Nanobody variants against UPF0102 protein G01um10145_99

The target is the bacterial UPF0102 protein G01um10145_99: MSTVTAGRLGEQTALKLLTKAGYKIIDRNFRSKFGEIDLVAIDGDTLVFVEVKTRWNRKFGLPEEAVNYWKIRSITKTGEYYKLLHPNTPDLLRIDVVAVEVANNRIQEARLIQNVT

The starting binder is a nanobody, numbered sequentially along its chain: EVQLLESGGGLVQPGGSLRLSCAASGFTISDYATSWVRQAPGKGPEWVSGIGPFFGITYYADSVKGRFTISRDNSKNTLYLQMNSLRAEDTAVYYCAKGGNILAAGSIAYRGQGTLVTVSS

Predicted structure:
């Protein structure tokens, strides 16, 4: 399975996982001069910026626990910019991660990690 | 070492006003989301207000909208909460908080000792 195909599978899996958890997906692949956000969702009263991480195997610790500090700052700036553009969205803001592990061309595990801030 | 020092609490009558201050050290206050959280006696913590790092967007819990105003003074590295039209239910210990990452509301990574606000007739 190519990395492009694994990325698409990861995002599709994340959409299903988030929808099942009760999230309302309101935007995808938001791009700006400050960075990118994979998914934007509403979870109750909270505007959620979701990072989707797809890995081919797990060699060390859980991927979501090792989220790069600079990546989190980029998502934060981009998310605050998103809020400027969409003021009618909820005022509580959160970053979540969906971690997807792929092996043998199949999804092995998918996890939602809320509030990685 | 991150330190947060809240001040400005006290006893005030209903309808009165107080201004809380939070002096921060060990980090630049404008680089992080910061917030006010309160805890009434016998209750869990309640998020009150937050201010974002990059664009300074302010956020408020519904219970305080229109009455409280969060602000910061970057030259003094200080966060403020202006509280107007105070009510008995606003009685609580107020903490200023630095989030564990950056966005307003969420986990409290650091907070100060708090400052007591008592609203009583």

Structures and outcomes alike are computed rather than measured, with each mutation's effect inferred from the predicted interface.

The first design makes F54Q in CDR2 of the starting binder, which serves as the reference until bettered. F54 rests against the target's helical residues R73, T76 and K77 and forms a backbone hydrogen bond with E80. If F54Q is introduced, binding is predicted to weaken greatly. No reliable pose emerges, and polar glutamine presumably cannot replace the ring's packing.

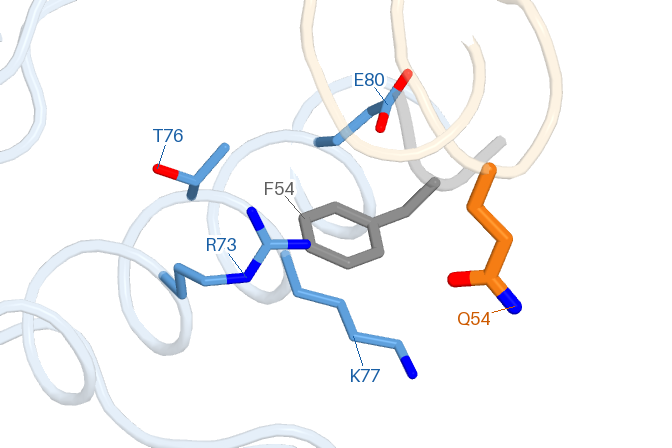
F54Q is overlaid on the reference pose near target R73, T76, K77 and E80, with the old side chain gray, the new one orange and target residues blue. The close-ups each come from a single predicted structure, whose polar contacts are dashed; the description keeps to bonds found in a majority of the models.

The next design, F54I, exchanges the same helix-facing ring for a branched aliphatic group. Introducing it is expected to lower binding sharply. The binder cannot be placed with confidence, which suggests that hydrophobicity alone is insufficient here.

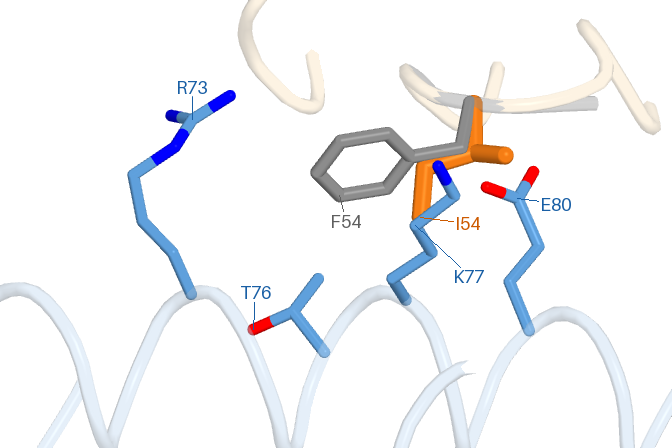
F54I is overlaid on the reference pose near target R73, T76, K77 and E80.

F54W enlarges the ring that lies along target R73, T76 and K77. In essence, this pushes predicted binding far downward. The pose is again uncertain. Taken together, the three substitutions suggest that the site suits phenylalanine's particular size and shape, and F54 stays.

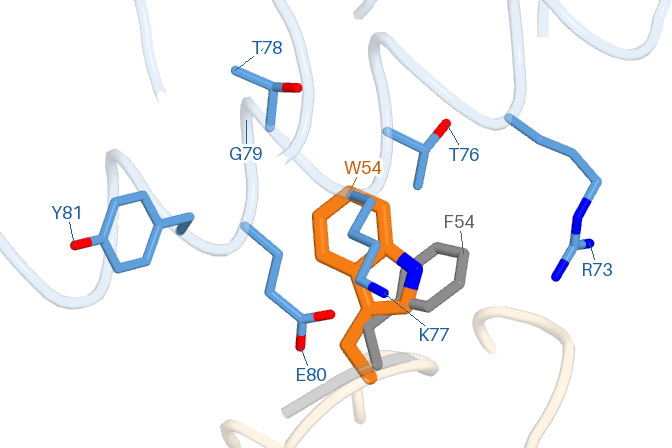
F54W is overlaid on the reference pose near target R73 and T76 through Y81.

Another design pairs Y32I in CDR1 with L103Q in CDR3. Y32 has no consistent target contact, while L103 leans on the target's strand residue R94. In terms of predicted binding, the pair is a large step backward from the reference. No dependable complex results. Lost nonpolar packing or altered support for CDR1 could be responsible, but the two cannot be separated.

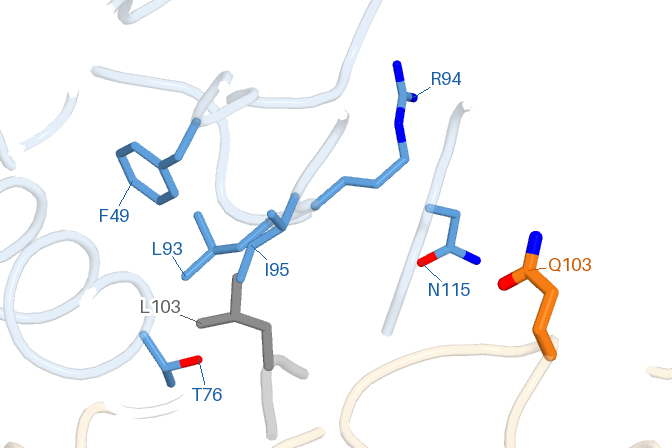
L103Q is overlaid on the reference pose near target F49, L93, R94 and I95.

F55Y adds a hydroxyl to a CDR2 ring that nestles among target F34, K77, E80, Y81 and L84, with a backbone hydrogen bond to E80. Relative to the reference, this design is expected to bind far worse. Its placement is unresolved, and the hydroxyl may be costly to bury among the aromatic and aliphatic groups there.

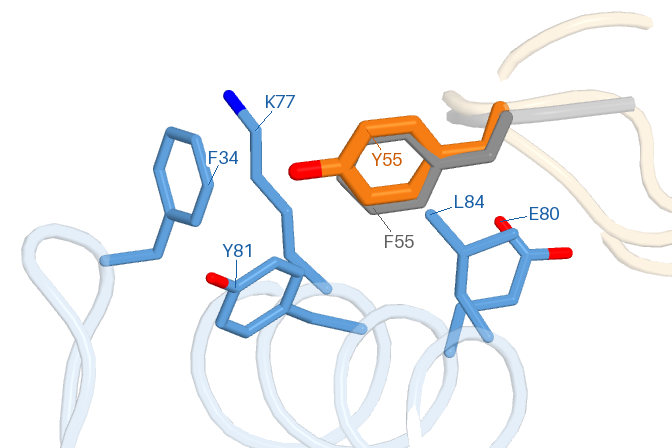
F55Y is shown with target F34, K77, E80, Y81 and L84.

G52K places a long, positive side chain in CDR2, where glycine only grazes target E80. Following G52K, the target is predicted to be bound about as well as by the reference. The lysine reaches E80 and L93, and the pose shifts. The added contacts bring no evident benefit, so G52 is retained.

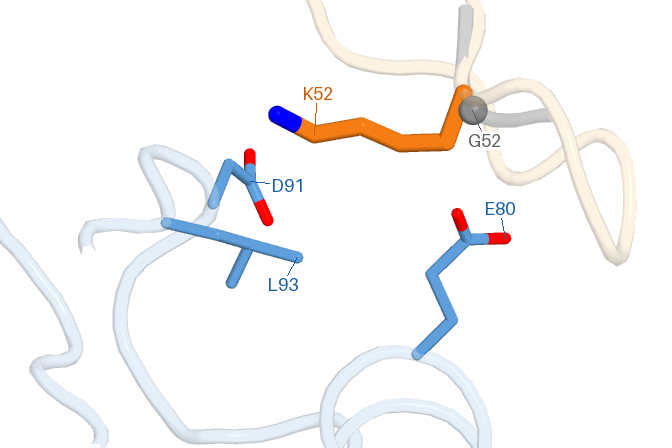
G52K is shown with target E80, D91 and L93.

I102F and L103I alter neighbouring CDR3 residues, of which I102 contacts target T76 and L103 contacts R94. If both are introduced, binding is predicted to improve, and this design becomes the reference. In a shifted pose, F102 spans the target's helical T76 and E80 and its strand residues F49, L93, R94 and I95, whereas I103 only brushes D91, L92 and L93. Binder N101 gains contact with T76, while F54 and F55 lose their backbone hydrogen bonds to E80, and F55 leaves L84. The new ring plausibly fills a largely hydrophobic site between helix and strands, although neither mutation is tested alone.

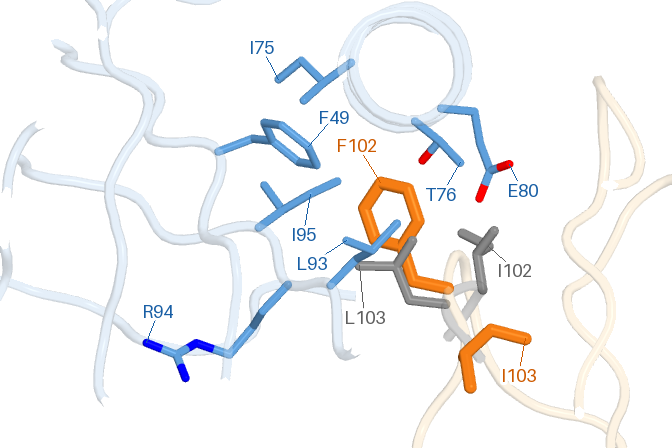
I102F and L103I are shown near target F49, T76, E80, L93, R94 and I95, with the old binder overlaid on the new pose.

D31Q removes a negative charge from CDR1, where D31 forms a backbone hydrogen bond with target R73. Introducing it is expected to lower binding greatly. No trustworthy pose remains. A backbone bond does not by itself explain this sensitivity, but attraction between aspartate and arginine might.

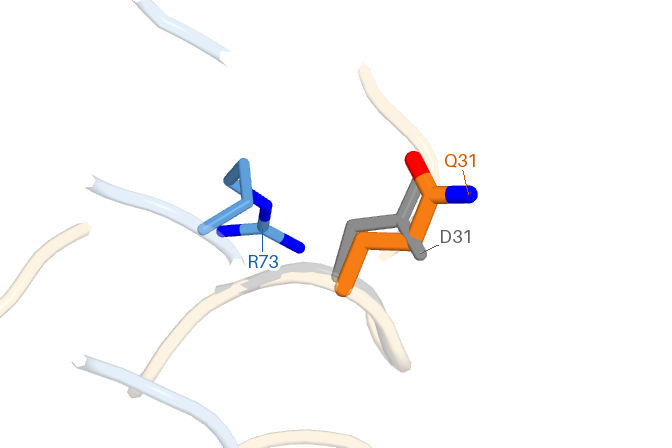
D31Q is overlaid on the reference pose beside target R73.

The next design combines I57Y and Y59I in CDR2. I57 sits against the target's helical E80, K83 and L84, and Y59 against its loop residue D91. In essence, the exchange drives predicted binding steeply downward. The binder finds no convincing position, perhaps because tyrosine crowds the helix or because isoleucine falls short of the loop.

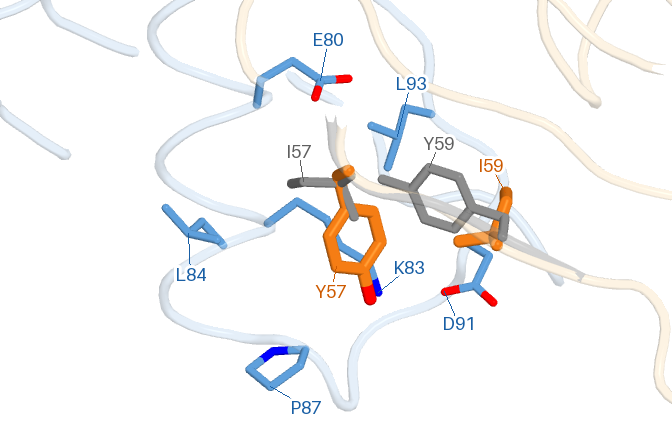
I57Y and Y59I are overlaid on the reference pose near target E80, K83, L84 and D91.

Y32T is then combined with F55Y. In the reference, binder Y32 lightly touches target Y69 and R73, and F55 contacts F34, K77, E80 and Y81. In terms of predicted binding, this design is a step backward. T32 makes no consistent contact, and Y55 trades K77 for L84. Binder residues 54 and 55 regain their backbone hydrogen bonds to E80, while F102 loses contact with it. A penalty for the hydroxyl would agree with the earlier F55Y result, though Y32T may also contribute.

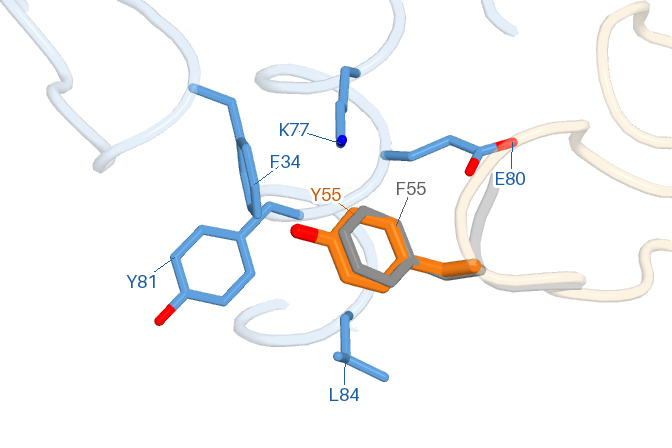
F55Y is shown among target F34, K77, E80, Y81 and L84.

F102R puts a charge in place of the CDR3 ring that contacts target F49, T76, E80, L93, R94 and I95. Relative to the reference, it is expected to bind much worse. No credible pose is found. Despite the nearby E80, arginine is probably ill suited to a site lined by nonpolar groups and bordered by R94.

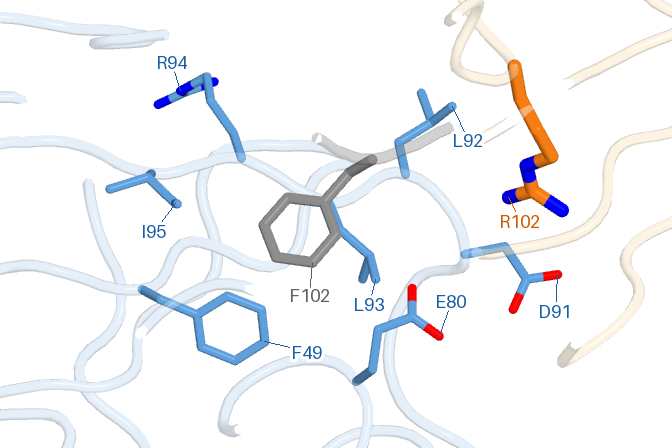
F102R is overlaid on the reference pose near target F49, E80, L93, R94 and I95.

F55D and I57N make two hydrophobic CDR2 residues polar. F55 lies against target F34, K77, E80 and Y81, and I57 against E80, K83 and L84. Following these mutations, the target is predicted to be bound far more weakly than by the reference. The complex is poorly defined. Both changes remove nonpolar surface, and aspartate may also repel E80, but their separate costs are unknown.

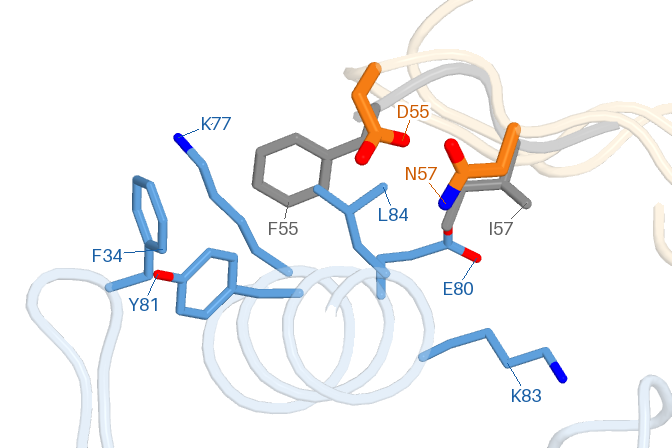
F55D and I57N are overlaid on the reference pose near target F34, E80, Y81, K83 and L84.

D31W and F102W place tryptophan at the binder's contact with target R73 and at its contact with the site around F49 and I95. If both are introduced, binding is expected to weaken severely. The model offers no firm pose. Loss of the aspartate could suffice, given D31Q, so tolerance for tryptophan at position 102 remains unsettled.

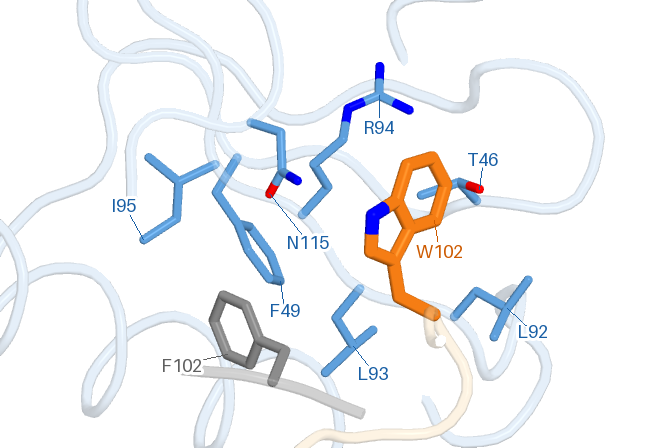
F102W is overlaid on the reference pose near target F49, L92, L93, R94 and I95.

A104G removes a methyl group from a CDR3 residue with no consistent target contact. Introducing it is predicted to raise binding, and this design becomes the reference. G104 just reaches target L92, while binder F55 recovers L84 and F54 loses R73. These small changes do not clearly explain the gain, though glycine may let the loop carrying F102 settle with less strain.

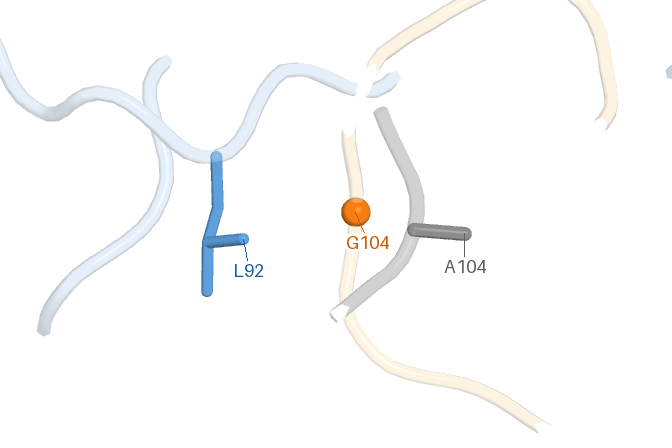
A104G is shown beside target L92.

I57R and N101D add charges to CDR2 and CDR3. I57 now rests on target K83 and L84, while N101 lies against T76 and hydrogen bonds to it. In essence, the pair sends predicted binding far downward. No secure pose results. Arginine could be repelled by K83, and aspartate lacks asparagine's side-chain hydrogen bond donor, so either may be responsible.

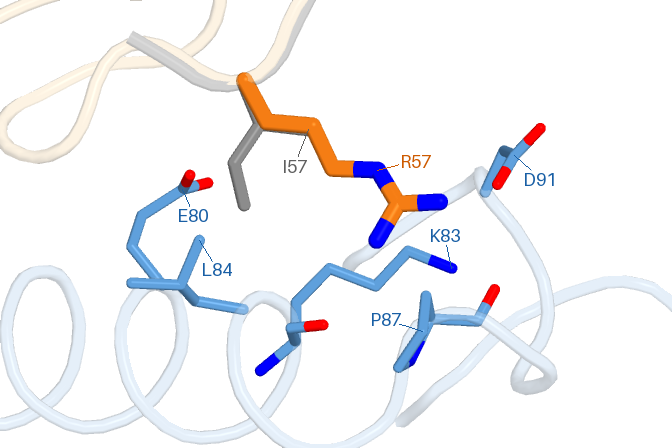
I57R is overlaid on the reference pose near target E80, K83, L84 and D91.

D31Q is also made in the current reference, where D31 lies against target R73 and forms a salt bridge with it. In terms of predicted binding, it is a large step backward. The binder's position is again uncertain. Neutral glutamine cannot keep the salt bridge, which supports the inference that charge matters here.

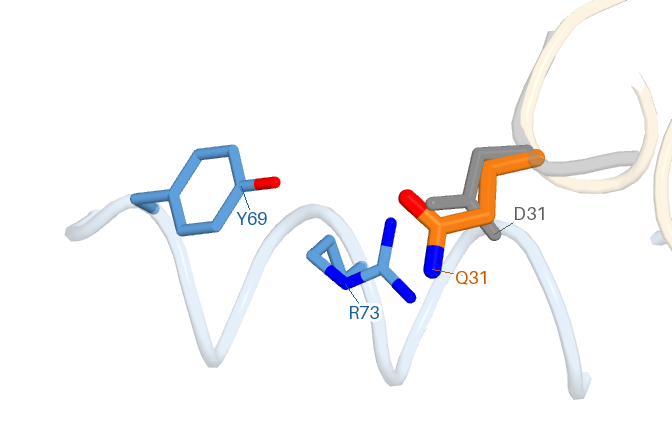
D31Q is overlaid on the reference pose near target Y69 and R73.

The best design overall carries I102F, L103I and A104G. It is predicted to bind far better than the start, and its modelled interface is moderately confident.

Its sequence is: EVQLLESGGGLVQPGGSLRLSCAASGFTISDYATSWVRQAPGKGPEWVSGIGPFFGITYYADSVKGRFTISRDNSKNTLYLQMNSLRAEDTAVYYCAKGGNFIGAGSIAYRGQGTLVTVSS

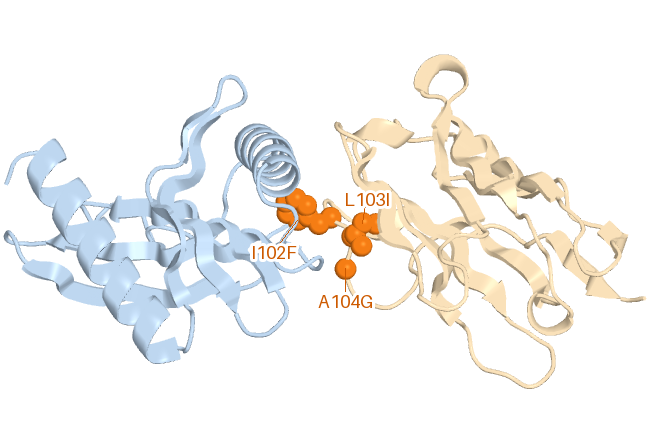
The final complex shows the target in pale blue and the binder in pale orange, with side chains that differ from the start as orange spheres.

The predictions favor a binder that covers the target's helical face and adjacent strands with closely fitting hydrophobic side chains. Three binder phenylalanines carry this interface: F54 on T76 and K77, F55 among F34, K77, E80, Y81 and L84, and F102 reaching from T76 and E80 to F49, L93, R94 and I95. Around them, the favored binder keeps an acidic D31 opposite R73, P53 on E80, an aliphatic I57 on K83 and L84, Y59 on D91, and N101 hydrogen bonded to T76. Glycine is preferred to alanine at binder position 104.

The predictions argue against neutralizing D31, replacing F54 with a polar, aliphatic or larger group, adding a hydroxyl to F55, or placing arginine at 102. The case for keeping I57, Y59 and N101 is less direct, because each is changed only alongside another residue.